# Refining a helical minibinder against a PAS domain

An arginine reaches out from a helix of the target, a PAS domain-containing protein from *Thalassospira alkalitolerans*. Around it lie exposed hydrophobic side chains and a mixture of charges, across which an 85-residue minibinder was modelled with two helices in contact.

Target sequence: MEMLLDKLPDNAPQAACDLLDFWHRSRQEDGLPSRTEFSPTHLGPWLDDISIYEYVPSKNDFQIVIDGENIVKMMGEDWRGGYAREIDFRSDTSIHSALSVVRETEQPQIHLIHIFRKDWSRGVRLLMPVLRPCVGKKDVLQVFMAVFPIEFAADTDPFY

Starting binder: RRRRRRRRRRRRRQRLIALLFREIIGFLMDNLSELERLIEEVENSDDDDDDDELSELRQEYREFLDDLKFFMKEFEEFLEEARRQ

In silico complex, binder last:
Amino acid sequence: MEMLLDKLPDNAPQAACDLLDFWHRSRQEDGLPSRTEFSPTHLGPWLDDISIYEYVPSKNDFQIVIDGENIVKMMGEDWRGGYAREIDFRSDTSIHSALSVVRETEQPQIHLIHIFRKDWSRGVRLLMPVLRPCVGKKDVLQVFMAVFPIEFAADTDPFY
Amino acid sequence: RRRRRRRRRRRRRQRLIALLFREIIGFLMDNLSELERLIEEVENSDDDDDDDELSELRQEYREFLDDLKFFMKEFEEFLEEARRQ
């Protein structure tokens, strides 16, 4: 279950706020950030919380290039090399649809998502488009997905 | 048991960082190769209008080369630090 948000909730973790701010600061005018700005040096604080999806035009699908440790724990397995449609089929999710909207709009998206794990039940998901330069061809779209745990108000416990 | 779990996490994180460096270095090298090809094509042309195009291609080449040098240096420093741990 996923809900599109207009902005980060007031109770969003600072890490989510900082990463989205980093994305905005990395923009070139009204364009998308360059992949070189999203380097290991700059991504260090968030590296375990990020997966990178790369759009593959011939398949009209997105392939995971990198899968951070906390994302692997949330999903239960490492999906590096897998495609968004495959994840959606196995997990009954809508990742391909969400990534496609980001590709079409070239704007980040913020979601409130349900996580089926023992330790957290809700997360804030950021989807952030980035361009990998490709001389002589169209630049390659990548979408950085980051997921952070978030708590609801105390009287909205889903187990009662 | 905790020392083994911390070593595995550190090694996994180090592998992830190395993959990110290799991805960036890889596409910078691919782009430099394509620019070399384009520069050679323009240099082999008899068209006198090529000077502005050639200047722009060479400037782009220098920019990608500077990026490549920067990331190769960062990766070397990462590998040295990783060996110490």

All structures and binding effects here are computed predictions, and however reasonable they look, none was measured. Each round applied one or more changes to the baseline, the best design up to that point. Changes always refer to the binder.

## Round 1: L16F/L19F/E23K

With L16F/L19F/E23K, all in the first helix, predicted affinity fell steeply. The variant could not be placed reliably on the target. In the baseline, both leucines had rested on target I66, while E23 formed a salt bridge with target R35 and a hydrogen bond to Q142. Lysine would probably repel that arginine, and the phenylalanines may have crowded the surface, but these effects could not be separated.

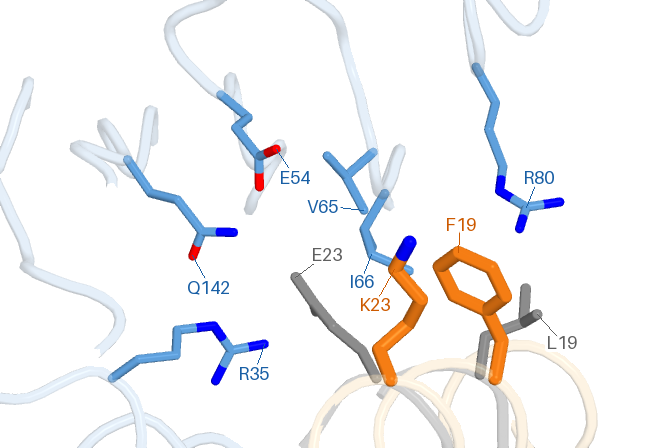
E23K and L19F, laid onto the baseline pose near target R35, E54, I66, R80 and Q142, with old side chains gray, new ones orange and target residues blue. Here and below, any dashes link polar atoms that lie close in one sampled model; the text goes by what most predictions agree on, which may be fewer bonds.

## Round 2: R13Q/L16I/F27L

R13Q/L16I/F27L was predicted to be very harmful. Glutamine still hydrogen-bonded to target D48, but lacked the arginine's salt bridge there and its bond to the G44 backbone. I16 held target L47 and let go of I66. L27 kept the phenylalanine's contacts with target R132 and P133 but no longer reached R35 or T36. Several losses along the first helix may have added up.

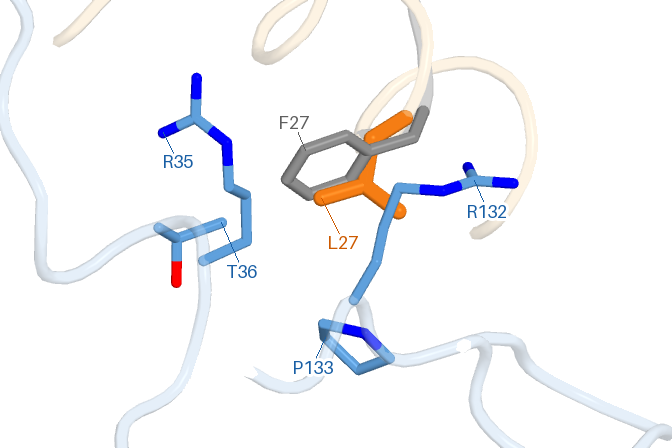
F27L beside target R35, T36, R132 and P133.

## Round 3: F71N

F71N, in the second helix, left predicted affinity about the same. The phenylalanine had lain against target T36 and S39, whereas asparagine only grazed S39. The ring seems to have contributed little, although new contacts, including binder F70 against target T41, may have compensated. The baseline kept F71.

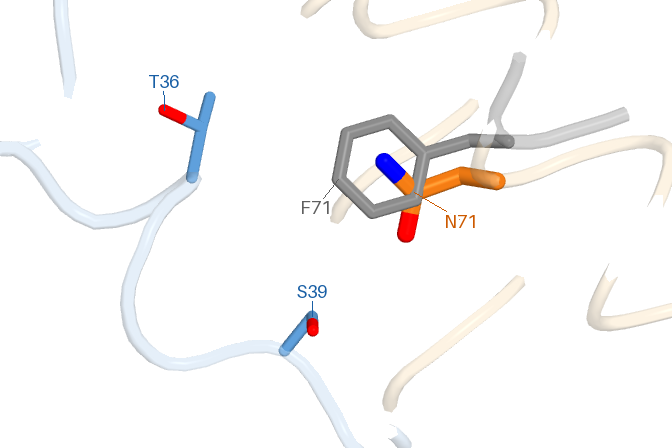
F71N next to target T36 and S39.

## Round 4: N31D/F71N/E74Y

Under N31D/F71N/E74Y, the modelled interface deteriorated badly. Binder N31 had hydrogen-bonded to the backbone of target P133 and V135. Aspartate, whose side chain cannot donate a hydrogen bond, retained only the V135 link. In the second helix, Y74 lost the glutamate's bond to target T41. Since F71N alone had been tolerated, suspicion fell on the other two changes or on the combination.

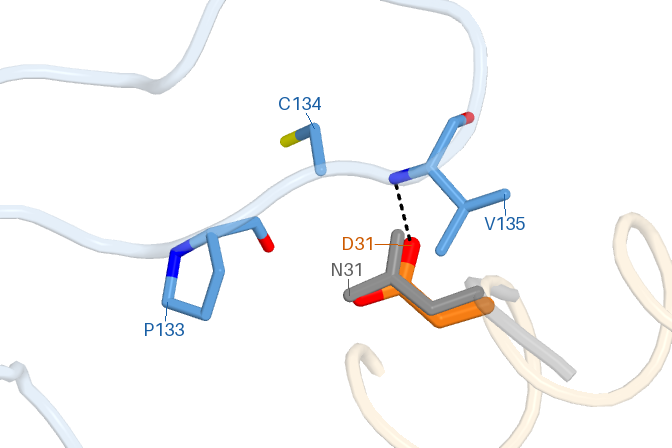
N31D at the target loop containing P133, C134 and V135.

## Round 5: L16S/E23V/L35R

Predicted affinity was far lower for L16S/E23V/L35R, and no dependable binding pose emerged. Serine removed most of the greasy side chain that had covered target L47 and I66. Valine could not reproduce the glutamate's bonds to target R35 and Q142, and binder position 35 now carried a charge where leucine had met target V135. Any of these could have contributed.

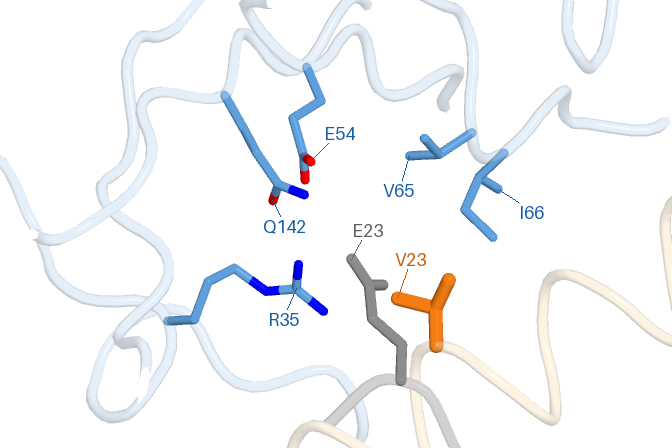
E23V among target R35, E54, I66 and Q142.

## Round 6: L16I

On its own, L16I was predicted to be harmless, though it brought no gain and was not kept. Isoleucine settled against target L47 and I66 as leucine had, so this patch apparently accepted either branching pattern. The large drop in round 2 therefore probably required at least one of the accompanying changes.

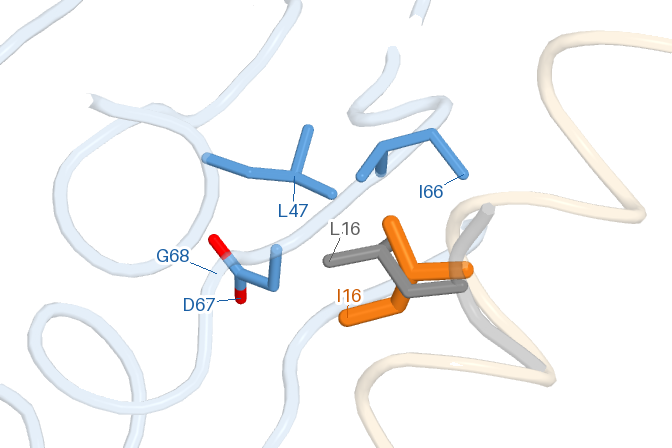
L16I near target L47, I66, D67 and G68.

## Round 7: R9Y

R9Y, early in the first helix, made no real difference to predicted affinity. The arginine had touched target E69 while sitting near the like-charged K73. Tyrosine instead leaned on target D48 and hydrogen-bonded to it. One modest peripheral interaction seems to have replaced another, and R9 stayed.

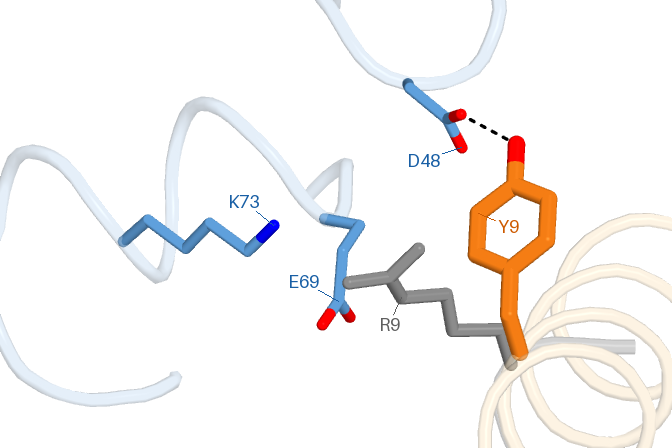
R9Y with target D48, E69 and K73.

## Round 8: L19M/F21W/F27L

Predicted affinity fell with L19M/F21W/F27L. Methionine preserved the leucine's contacts with target I66 and R80, and tryptophan extended from target P40 to S39. L27 lost target T36, while binder F64 and F71 slipped off target P133 and S39, respectively. The second helix may have been seated less well, but no single change could be blamed.

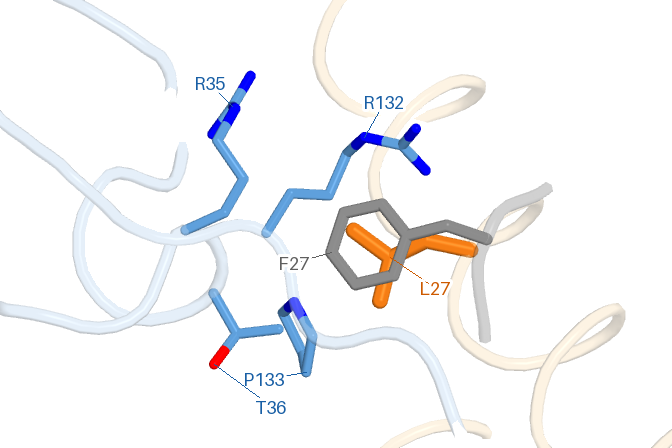
F27L facing target R35, T36, R132 and P133.

## Round 9: R13P

The single change R13P sent predicted affinity sharply down. Proline made no lasting contact, giving up the arginine's interactions with target G44, L47 and D48. It also lacks the backbone NH that a helix needs for regular hydrogen bonding. Binder L16 and L19 both came away from target I66, which suggests that the first helix was disturbed beyond the substituted position.

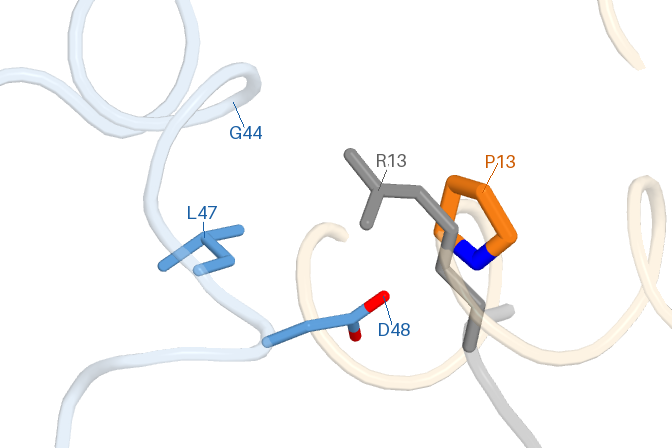
R13P opposite target G44, L47 and D48.

## Round 10: L16V/L19E/F27E

L16V/L19E/F27E was predicted to do considerable harm. Valine kept the leucine's partners, and both glutamates formed salt bridges, E19 with target R80 and E27 with target R132. However, position 19 no longer covered target I66, position 27 left target R35, T36 and P133, and binder E23 lost its bond to Q142. Exposed ion pairs compete with water and probably could not repay the lost packing.

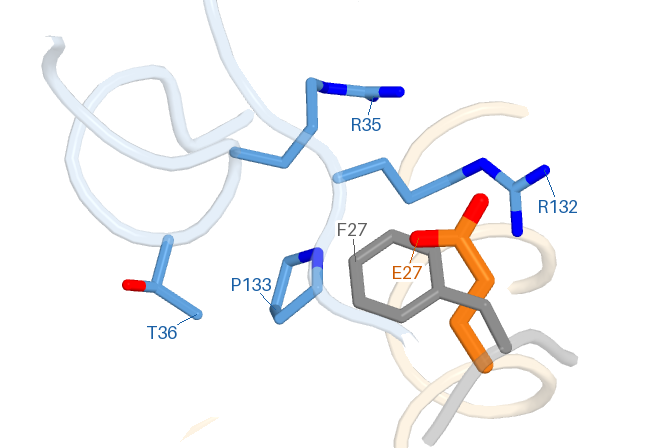
F27E alongside target R35, T36, R132 and P133.

## Round 11: L19Y

With L19Y alone, predicted affinity was lower. Leucine had fitted against both target I66 and R80, but tyrosine touched only I66. Binder R13 also lost target L47, and binder I24 lost target R35. The long, rigid ring may have suited this space less well and nudged the helix out of position.

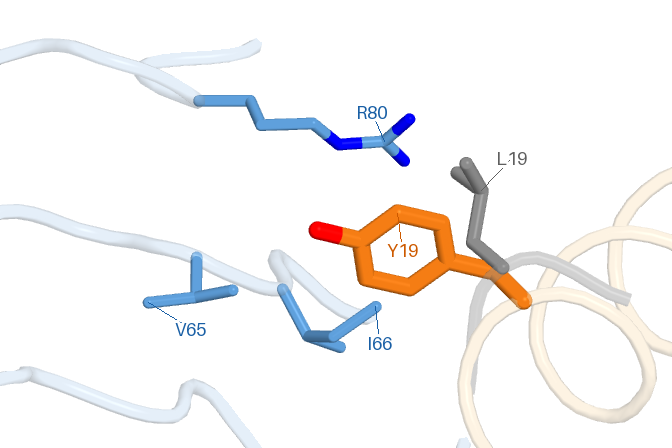
L19Y by target V65, I66 and R80.

## Round 12: R9E/F27V/N31W

After R9E/F27V/N31W, predicted affinity dropped heavily, and the complex could not be modelled with confidence. Glutamate reversed a charge next to target E69 and K73, and valine shortened the side chain that had reached target R132 and P133. Tryptophan replaced the small amide bonded to the target's loop backbone. Poor fit along that loop was a plausible cause, though untested.

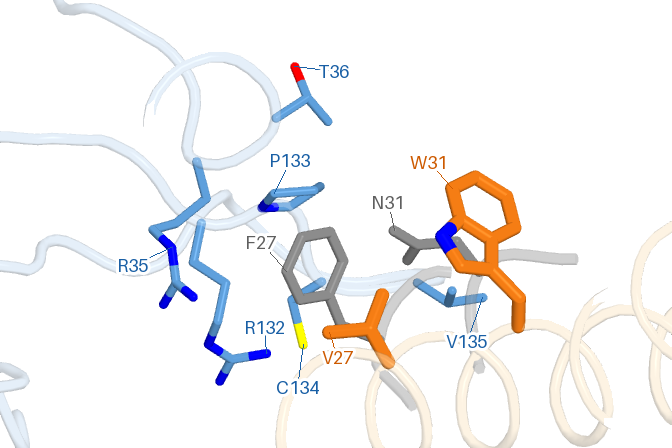
F27V and N31W near target R35, T36 and the stretch from R132 to V135.

## Round 13: L20H

L20H, midway along the first helix, raised predicted affinity. Leucine had lain on target P40 and I66. Histidine kept both, also reached target L47, and formed a hydrogen bond with target R35, although binder L16 lost I66. A neutral imidazole can present a flat face to hydrophobic neighbours while accepting a hydrogen bond at its edge, which likely suited this mixed environment. This variant became the baseline.

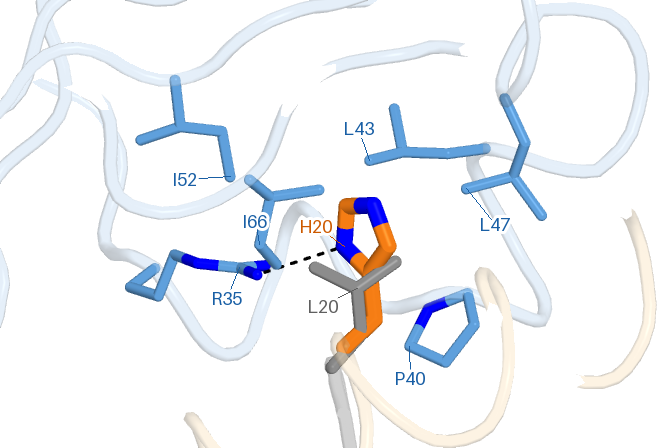
L20H surrounded by target R35, P40, L43, L47, I52 and I66.

## Round 14: L16F/F27D/F64Y

Built on the H20 design, L16F/F27D/F64Y was predicted to be harmful. F16 added target I66 and D67 to the leucine's contacts with L47 and G68. D27 formed a salt bridge with target R132 but left R35, T36 and P133. In the second helix, Y64 kept target V135 and also lost P133. Uncovering that proline may have outweighed the gains.

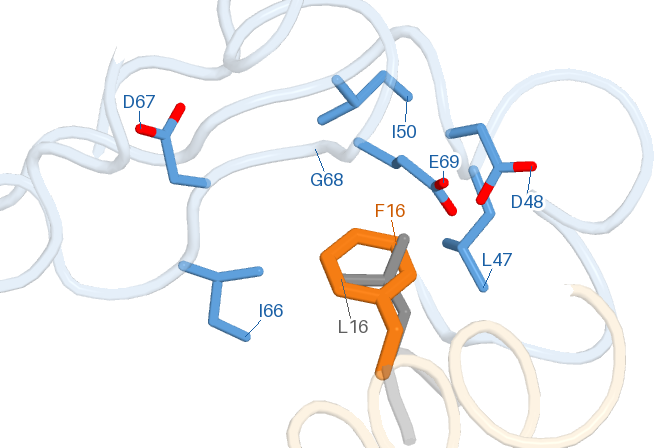
L16F near target L47, D48, I66, D67 and G68.

## Round 15: R13H/E23D/F27M

The modelled interface improved with R13H/E23D/F27M. H13 gave up the salt bridge to target D48 and the bond to G44, but hydrogen-bonded to D48 and packed against it and L47. The shorter D23 kept the glutamate's links to target R35 and Q142, and added a salt bridge and a backbone hydrogen bond with target R132. M27 stayed on target R132 and P133 while releasing R35 and T36, and binder H20 now reached target I52.

An acid held between two arginines is an appealing explanation, but none of these changes was tested alone. All three were carried forward.

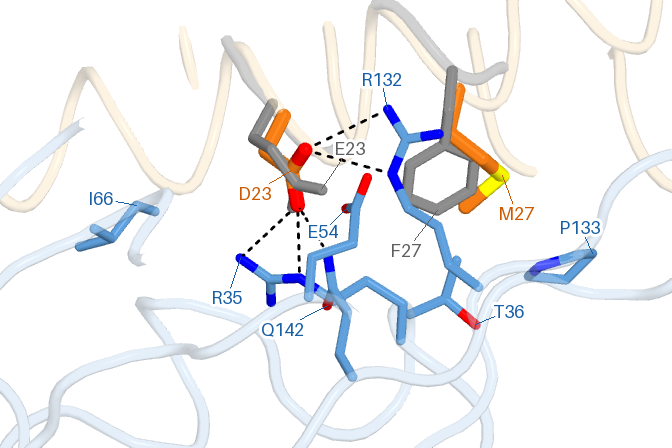
E23D and F27M with target R35, T36, E54, R132, P133 and Q142.

## Round 16: R4E/I17V/F21Y

Predicted affinity held roughly level under R4E/I17V/F21Y. Position 4 had no persistent target contact with either charge. Valine still met target P40 and L47, as isoleucine had, and tyrosine rested on P40 like the phenylalanine. Preserving those contacts probably explained the tolerance. The baseline was unchanged.

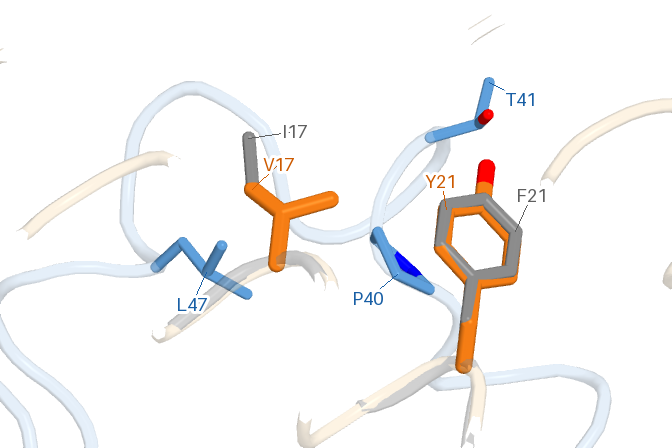
I17V and F21Y around target P40, T41 and L47.

## Round 17: M27R/N31Q/E74R

M27R/N31Q/E74R lowered predicted affinity drastically, leaving no trustworthy pose. Arginine brought a positive charge to where methionine had touched target R132 and P133. Glutamine lengthened the side chain bonded to the target's loop backbone, and R74 replaced the glutamate that had bonded to target T41. Repulsion and misplaced hydrogen bonds were both possible causes.

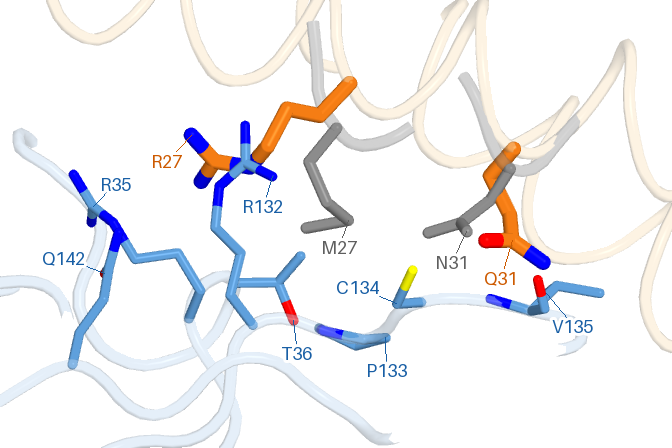
M27R and N31Q, laid onto the baseline pose near target R35, R132, P133, V135 and Q142.

## What this target wants from a binder

The best design came from round 15 and differed from the start by R13H/L20H/E23D/F27M. Its predicted affinity was higher, and its interface was modelled with confidence.

Final binder: RRRRRRRRRRRRHQRLIALHFRDIIGMLMDNLSELERLIEEVENSDDDDDDDELSELRQEYREFLDDLKFFMKEFEEFLEEARRQ

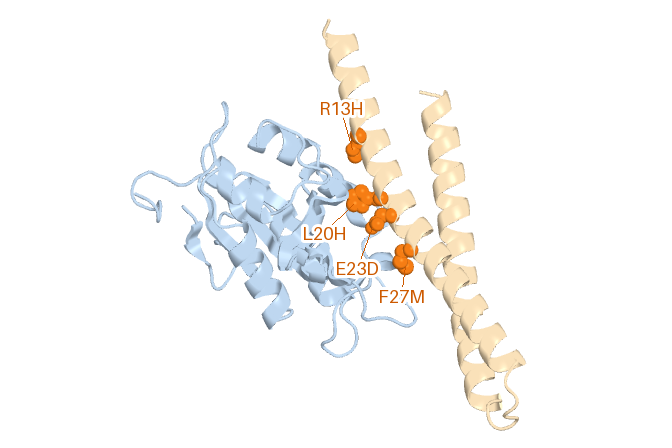
The final complex, with the target pale blue, the binder pale orange and the side chains that differ from the start as orange spheres.

The predictions favor a first helix that combines hydrophobic packing with well-placed polar groups. At binder position 20, histidine gave the only gain traceable to one change, covering target P40, L47 and I66 while bonding to R35. Position 23 appeared to need an acid, with aspartate engaging target R35, R132 and Q142 in the best design. Position 13 accommodated arginine or histidine facing target D48.

For packing, the models favor medium-sized aliphatic residues at binder positions 16 and 17, leucine at 19, and methionine or phenylalanine at 27 against target R132 and P133. Binder N31, which bonded to the backbone of the target's loop, and F64 and E74 in the second helix seem worth keeping, though they were only ever changed alongside other residues. Positions 4, 9, 21 and 71 tolerated some variation.

The clearest things to avoid are proline at binder position 13 and tyrosine at 19, each predicted to be harmful alone. Combined changes also argue against removing the acid at 23 or placing a charge at 27, even one that forms a salt bridge.